Student: A tryptophan sits on a strand of this site, in a surface rich in glutamates. The target is a GyrI-like small molecule binding domain-containing protein from Bacilli, and the binder is an antibody Fv.

Target sequence: MIRKYLKRIFIRDYDPFAIKLGYQKWKEAKENTFAIFYSERDAWWFATELPDNKWAVWNDEGQMPHPFTVFSTWGEAIGYLREVFEQEGFPEQNWKPEGYNEGEDVFLKRPDKKMCEEVRLFVMERSFE

Starting design: VH: DVQLQESGPSLVKPSQTLSLTCSVTGDSVTSRYWSWIRKFPGNRLEYMGYVNHYGITYYNPSLKSRISITRDTSKNQYYLDLNSVTTEDTATYYCANGSGRYWGQGTLVTVSA VL: DIVLTQSPATLSVTPGNSVSLSCRASQSVKKFLHWYQQKSHESPRLLIKYATILVSGIPSRFSGSGSGTDFTLSINSVETEDFGMYFCQQSKDKTSTFGGGTKLEIK

The two are predicted to dock like this:
């Protein structure tokens, strides 16, 4: 697929960030990362399940490695993300948690990584803006 | 590129209403929270309130019913009205977006007889 | 209201040295703590959001840490352009509040 080839050309080295999250390579960390909401300047807020089954919450603004906050449970992580979203005051349409079927409540169950194939790839394509 | 610009009088008499305009360019006034903040002599900052993207407002209780924040989506502007001012309202007034990433240049308003 | 206490009130430093500025909240603000720089006759400039996130365009010598009630802004190798006022702000409460500021000045 032409999009995958272009992404490989523009992929930044996220491996140092993945190591801080507790993974060996970004490929592993990326497979456990869910985009939650769009903020501004093409920045997104993400949740990453860590190897110890905790959750890191982070924003992709600025330079790698990104700072992150660790929560023990999905409920704590998604609750924090919602609080940030509401304080930012963005339109509800920016709230787009990955990993859910239509009608599922993101506050009641963790996301399913099998449902998140395309959106996560744009993180690697985000260039300087 | 988002830019904010305050405009309004620099001198207001006690008991009158202070009215300021913030002109927004590079973004829609309906896409964010928009705030008013003031800085008193002596470098004290006070958050006055906001209007959100739905037009819903929040006001600092210290200002009680004296404050009103409104917007005009056709002009892409939002406004501050502060009623019954006293000399204690002398400050530099800033408009800013909700996240504090974009600020106007600030306008000094002096309340004096 | 949540009170933010910044210390020290004034910090004198020789360019090239590193400094840390403190902000303490009267009750937990979790990660809802932000840092601003304000130079004379200028508007506040957002440096750090949500305690630790460096805003795009801000030099990497700035960093933030902390959660709950104790927060630190660090400037590694201070440059002459860094002198001015620094304010913390909490957004945990709807009534947002600012600290009293720390003046960073040349020694």
């Amino acid at each position: 697929m032409i999009r995958k080839y272009l992404k490989r050309i523009f992929i930044r080295d996220y491996d140092p960030f993945a190591i801080k999250l507790g993974y060996q390579k970004w490929k592993e960390a990326k497979e456990n990362t869910f985009a939650i909401f769009y903020s501004e300047r093409d920045a997104w807020w993400f949740a990453t399940e860590l190897p110890d089954n905790k959750w890191a919450v982070w924003n992709d603004e600025g330079q790698m490695p990104h700072p992150f906050t660790v929560f023990s449970t999905w409920g704590e992580a998604i609750g924090y993300l919602r609080e940030v979203f509401e304080q930012e005051g963005f339109p509800e349409q920016n709230w787009k948690p990955e990993g859910y079927n239509e009608g599922e409540d993101v506050f009641l169950k963790r996301p399913d990584k099998k449902m998140c194939e395309e959106v996560r790839l744009f993180v690697m394509e985000r260039s300087f803006e | 590129d988002v830019q904010l610009q305050e405009s309004g009088p620099s001198l207001v008499k006690p008991s009158q209403t202070l009215s300021l305009t913030c002109s927004v360019t590079g973004d829609s006034v309906t896409s964010r929270y928009w705030s008013w903040i003031r800085k008193f002599p002596g470098n004290r900052l006070e958050y006055m309130g906001y209007v959100n993207h739905y037009g819903i407002t929040y006001y600092n209780p210290s200002l009680k019913s004296r404050i009103s924040i409104t917007r005009d989506t056709s002009k892409n502007q939002y406004y501050l009205d502060l009623n019954s001012v006293t000399t204690e309202d002398t400050a530099t007034y800033y408009c800013a977006n909700g996240s504090g990433r974009y600020w106007g240049q600030g306008t000094l308003v002096t309340v004096s007889a | 209201d949540i009170v933010l206490t910044q210390s020290p009130a004034t910090l004198s430093v020789t360019p090239g040295n590193s400094v840390s500025l403190s902000c303490r909240a009267s009750q937990s603000v979790k990660k809802f703590l932000h840092w601003y720089q304000q130079k004379s006759h200028e508007s506040p400039r957002l440096l750090i959001k949500y305690a630790t996130i460096l805003v795009s365009g801000i030099p990497s010598r700035f960093s933030g840490s902390g959660s709950g009630t104790d927060f630190t802004l660090s400037i590694n190798s201070v440059e002459t352009e860094d002198f001015g006022m620094y304010f913390c702000q909490q957004s945990k409460d709807k009534t947002s509040t600012f600290g009293g500021g720390t003046k960073l000045e040349i020694k």

Tutor: The structures are modeled, so every binding effect we discuss is a prediction rather than a measurement. Numbering runs sequentially along each chain, without an antibody scheme. Each round compares a mutation with the parent, the best design so far.

Student: We begin with heavy-chain Arg32Gly in CDR-H1, where the arginine forms a salt bridge with target Glu40. Would swapping the parent for this variant improve our hit?

Tutor: No, it's predicted to be a lateral change, and the parent stays. The salt bridge goes, while the glycine backbone hydrogen-bonds to the backbone of target Gly89. One contact may offset the other.

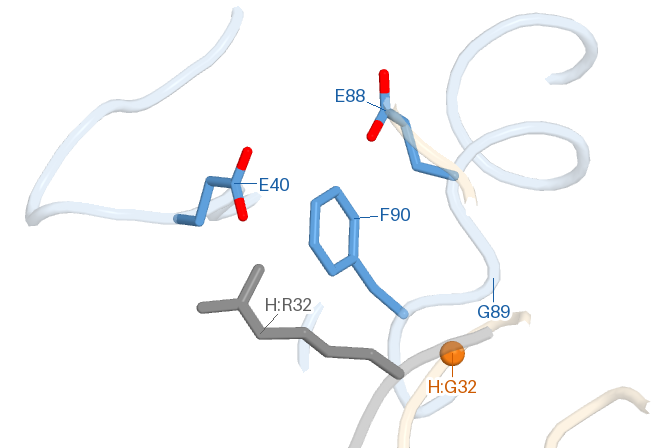
Heavy-chain Arg32Gly near target Glu40, Glu88 and Gly89, with the old side chain gray, the new residue orange and the target's residues blue. These views use one predicted model apiece and draw its polar contacts as dashes; the description keeps to bonds found in a majority of the models.

Student: Light-chain Ser56 in CDR-L2 lies against target Glu61, hydrogen-bonding to it through both backbone and side chain, and also bonds to the backbone of target Gly62. Suppose I claim that Ser56Leu binds better. Do you agree?

Tutor: I disagree; it's predicted to bind worse. Leucine still touches Glu61 and keeps the backbone bond, but the other hydrogen bonds disappear. A greasy side chain probably suits this polar loop poorly.

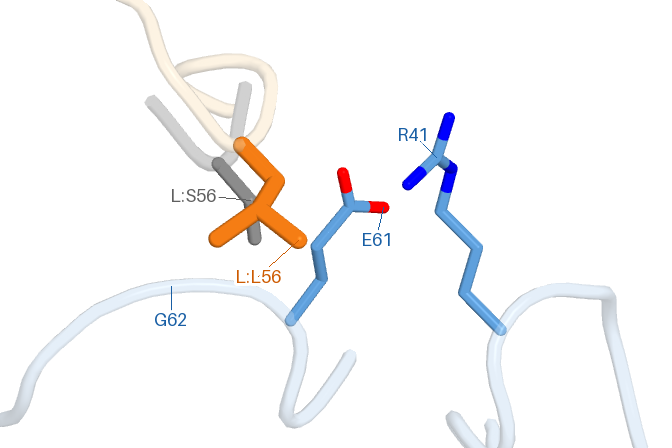
Light-chain Ser56Leu beside target Arg41, Glu61 and Gly62.

Student: Heavy-chain His53 in CDR-H2 rests against target Gly89, Phe90 and Pro91, with a hydrogen bond to the Gly89 backbone. If we make His53Ser, do we lose affinity?

Tutor: Yes, predicted affinity falls. Serine only grazes Gly89, so it seems too short to replace the ring. Elsewhere, the salt bridge from light-chain Lys92 to target Glu83 is also lost.

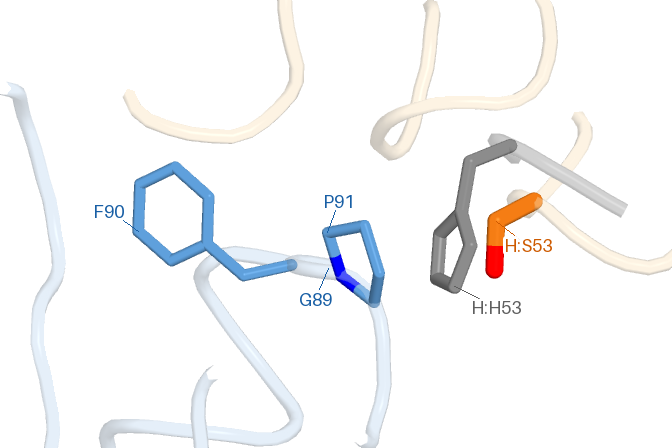
Heavy-chain His53Ser with target Gly89, Phe90 and Pro91.

Student: Light-chain Tyr50 in CDR-L2 contacts target Trp45, Val84 and Glu88, and hydrogen-bonds to that glutamate. What's the effect of Tyr50Phe on binding?

Tutor: Negative, and strongly so in the prediction. The variant can't be placed reliably on the target, so its contacts are unknown. Since only the hydroxyl is removed, I infer that its bond to Glu88 helps anchor the antibody.

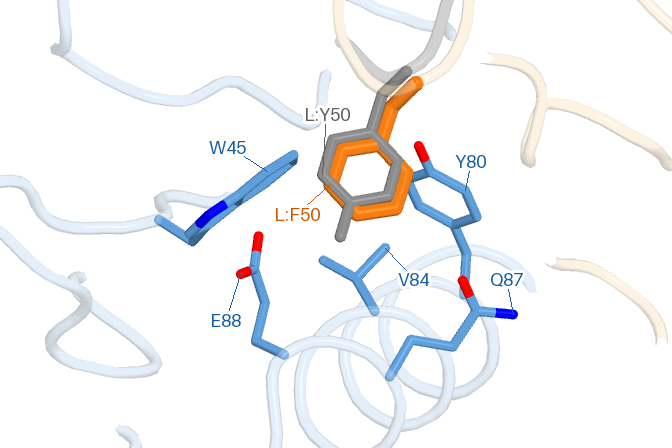
Light-chain Tyr50Phe with target Trp45, Val84 and Glu88.

Student: Light-chain Ser91 in CDR-L3 hydrogen-bonds to target Gln87 through backbone and side chain. Would Ser91Pro lose grip on the target?

Tutor: No, its modeled grip stays about the same, and we keep the parent. Proline, which can't donate a hydrogen bond, leans against Gln87 instead. The bridge from light-chain Lys92 to target Glu83 goes too. Packing or a stiffer loop might compensate, but the contacts don't settle it.

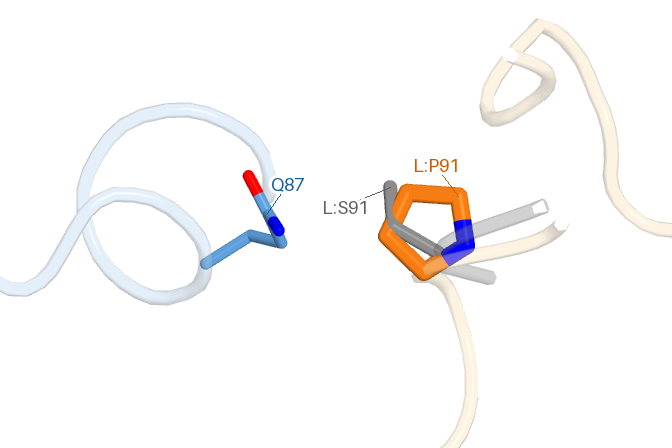
Light-chain Ser91Pro next to target Gln87.

Student: In the parent, light-chain Lys92 in CDR-L3 still pairs with target Glu83. Would switching to Lys92Thr improve our hit?

Tutor: No, it's a large predicted setback, with no trustworthy bound arrangement. Threonine lacks the charge and reach to pair with that helix glutamate. Yet the previous round loses the same bridge without evident cost, so the bridge alone doesn't explain this.

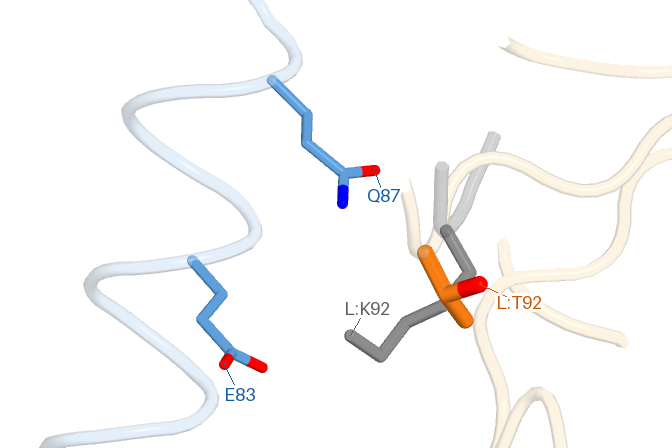
Light-chain Lys92Thr with target Glu83 and Gln87.

Student: Light-chain Ile53 in CDR-L2 sits against target Trp45. My claim is that Ile53Tyr is a better binder than the parent. Agree or disagree?

Tutor: Disagree; it's expected to bind far worse, and its position on the target is uncertain. Aromatic rings can stack with tryptophan, but they need room and the right angle. Tyrosine may be too bulky for the space isoleucine fills.

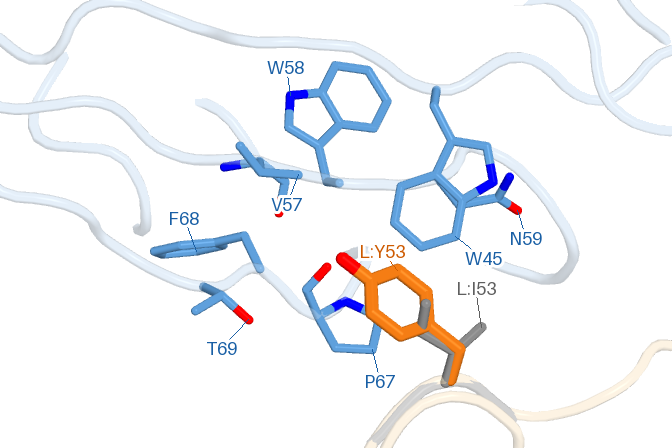
Light-chain Ile53Tyr laid onto the parent's pose, near target Trp45, Asn59, Pro67 and Thr69.

Student: Light-chain Phe32 in CDR-L1 lies along a target helix, touching Tyr80, Glu83, Val84 and Gln87. Does Phe32Leu cost us affinity?

Tutor: Yes, computed affinity falls sharply, and no dependable complex emerges. Leucine is hydrophobic too, which suggests that this helix face needs the breadth of a flat ring.

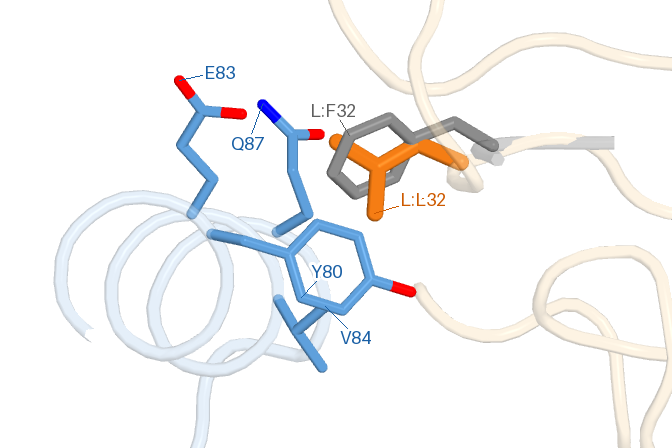
Light-chain Phe32Leu with target Tyr80, Glu83, Val84 and Gln87.

Student: Its neighbor, light-chain Lys31, touches target Thr69 and Tyr80. What does Lys31Leu do to binding?

Tutor: Positive, by prediction, so this variant becomes the parent. Leucine touches the same residues. The lysine has no salt bridge here, so leucine probably offers similar packing without the cost of partly burying a charge.

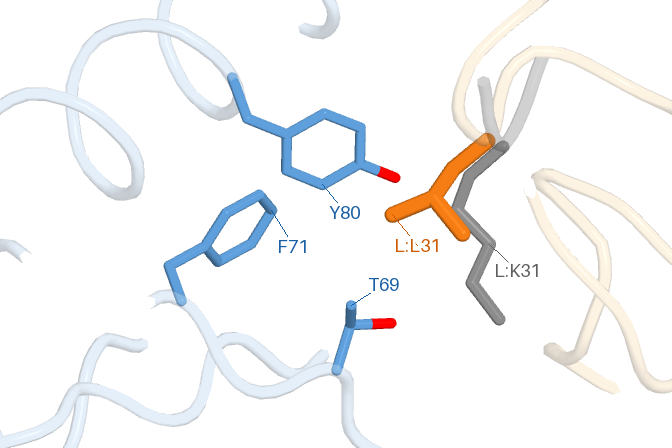
Light-chain Lys31Leu with target Thr69, Phe71 and Tyr80.

Student: In this parent, light-chain Ser56 shows just its backbone hydrogen bond and packing with target Glu61. Would Ser56Asn loosen the grip?

Tutor: No, the predicted grip is about the same, so serine stays. Asparagine preserves those contacts, though heavy-chain Arg101 in CDR-H3 stops resting against target Arg41. Together with the leucine result at position 56, this suggests a preference for a small polar residue.

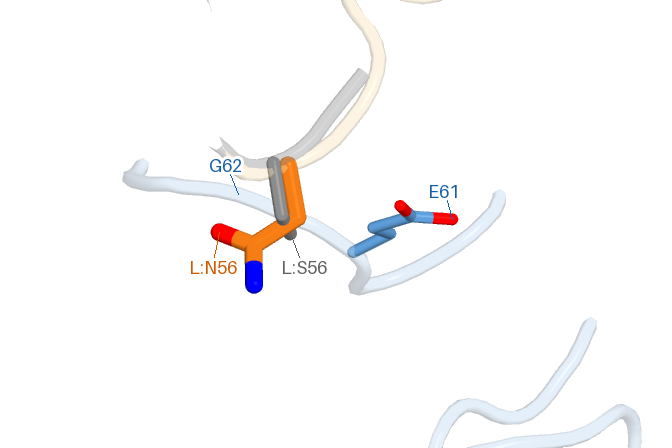
Light-chain Ser56Asn beside target Glu61 and Gly62.

Student: Heavy-chain Arg32Gly comes up again, now alongside light-chain Leu31. The arginine still bridges to target Glu40. Would trading the parent for this variant improve our hit?

Tutor: Yes, it's a predicted improvement, and it's carried forward. Glycine just brushes target Glu88 and Gly89, and heavy-chain Arg101 loses its packing against Glu40. Those contacts don't explain a gain. Shedding a bulky side chain may let the loop settle differently, but the mutation is neutral in the first round, so any benefit seems to depend on the rest of the design.

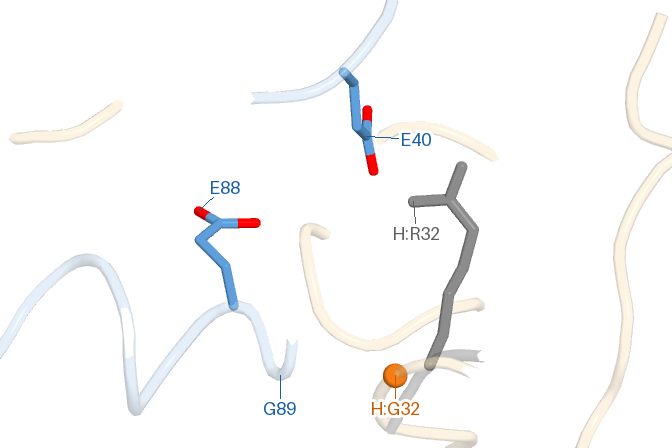
Heavy-chain Arg32Gly with target Glu40, Glu88 and Gly89.

Student: Light-chain Phe32 still covers target Tyr80, Glu83, Val84 and Gln87. Say I claim that Phe32Val binds better than the parent. Do you agree?

Tutor: I disagree; modeled binding is far worse, with no reliable placement. Valine is smaller even than leucine, and both results point to a need for the ring's broad surface.

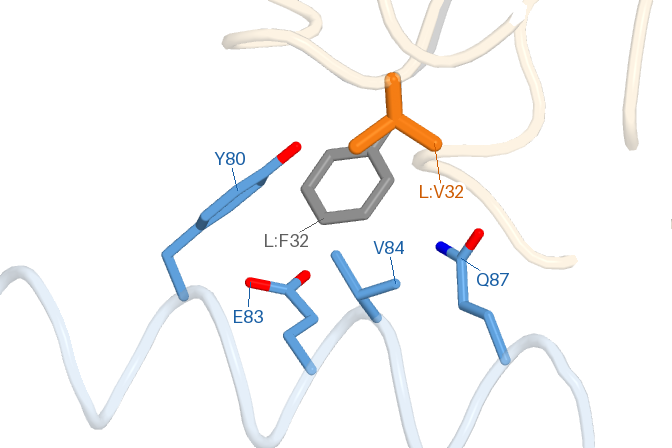
Light-chain Phe32Val laid onto the parent's pose, with target Tyr80, Glu83, Val84 and Gln87.

Student: Light-chain Thr52 in CDR-L2 makes only glancing contact with target Pro67 in this parent. If we make Thr52Asn, do we lose affinity?

Tutor: No, we're predicted to gain it, and this becomes the parent. Asparagine settles against Pro67 and hydrogen-bonds to target Thr69, while heavy-chain Arg101 regains its packing with target Glu40. The amide likely reaches a partner that threonine's shorter side chain misses.

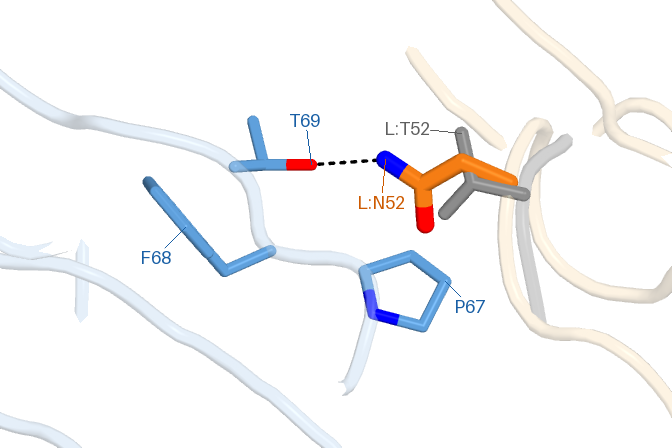
Light-chain Thr52Asn with target Pro67, Phe68 and Thr69.

Student: Light-chain Leu31 now nestles against target Thr69, Phe71 and Tyr80. How does Leu31Val affect binding?

Tutor: Negatively, by a large predicted margin. Of those residues, valine reaches only Tyr80. Packing also disappears between target Glu88 and both heavy-chain Tyr33 and light-chain Tyr50, and between target Arg41 and heavy-chain Arg101. The shorter side chain probably leaves a gap and may shift how the antibody sits.

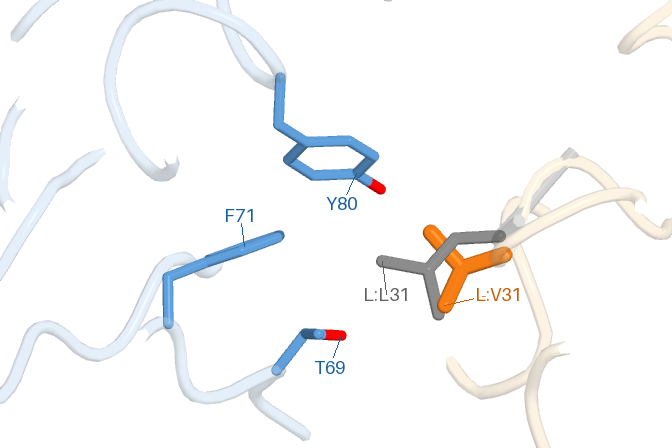
Light-chain Leu31Val with target Thr69, Phe71 and Tyr80.

Student: Take that same light-chain leucine, against target Thr69, Phe71 and Tyr80. Would Leu31His lose grip?

Tutor: Yes, its grip is expected to loosen, so leucine stays. Histidine touches the same residues, and light-chain Asn52 even gains a hydrogen bond to the backbone of target Phe68. The patch seems to want both reach and hydrophobicity: valine is too short, while lysine and histidine are too polar.

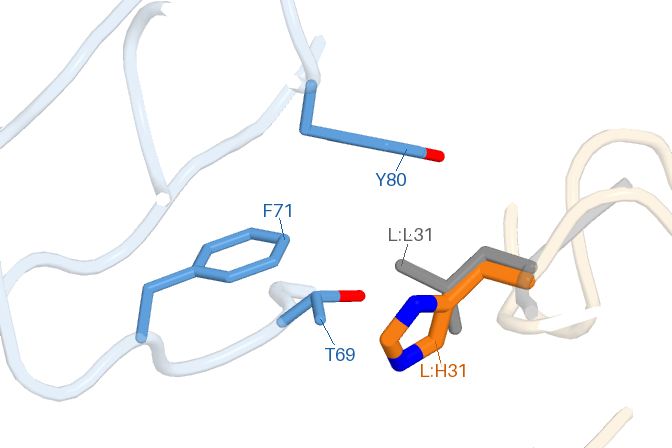
Light-chain Leu31His with target Thr69, Phe71 and Tyr80.

Student: Which design comes out best overall?

Tutor: The one carrying light-chain Lys31Leu, heavy-chain Arg32Gly and light-chain Thr52Asn. It's predicted to bind far better than the starting design, and its interface is modeled with confidence.

Final design: VH: DVQLQESGPSLVKPSQTLSLTCSVTGDSVTSGYWSWIRKFPGNRLEYMGYVNHYGITYYNPSLKSRISITRDTSKNQYYLDLNSVTTEDTATYYCANGSGRYWGQGTLVTVSA VL: DIVLTQSPATLSVTPGNSVSLSCRASQSVKLFLHWYQQKSHESPRLLIKYANILVSGIPSRFSGSGSGTDFTLSINSVETEDFGMYFCQQSKDKTSTFGGGTKLEIK

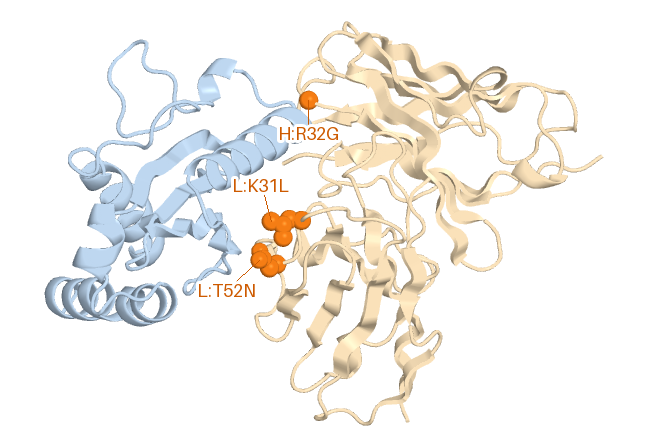
The whole final complex, with the target pale blue, the binder pale orange and the side chains that differ from the start as orange spheres.

Student: So what does this target want from a binder?

Tutor: The predictions favor a closely fitted light-chain core. That means Phe32's ring along the target helix from Tyr80 to Gln87, Tyr50 with its hydroxyl bonded to target Glu88, and a compact Ile53 against target Trp45. Beside them, light-chain position 31 favors leucine for the target's Thr69, Phe71 and Tyr80 patch, and position 52 favors an amide that reaches target Thr69.

Around that core, positive side chains meet the target's glutamates: light-chain Lys30 and Lys92 pair with Glu83, light-chain Lys49 with Glu61, and heavy-chain Arg101 with Glu40 and Glu61. Of these, only Lys92 is mutated, and lysine is strongly favored over threonine. Still, a salt bridge isn't always worth keeping, since heavy-chain position 32 favors glycine once light-chain Leu31 is present. Heavy-chain position 53 favors histidine over serine, light-chain 56 accepts serine or asparagine, and light-chain 91 tolerates proline.

On the light chain, the predictions argue against shrinking 31 or 32, making 31 polar, removing the hydroxyl at 50, putting a bulky ring at 53, or placing a greasy side chain at 56.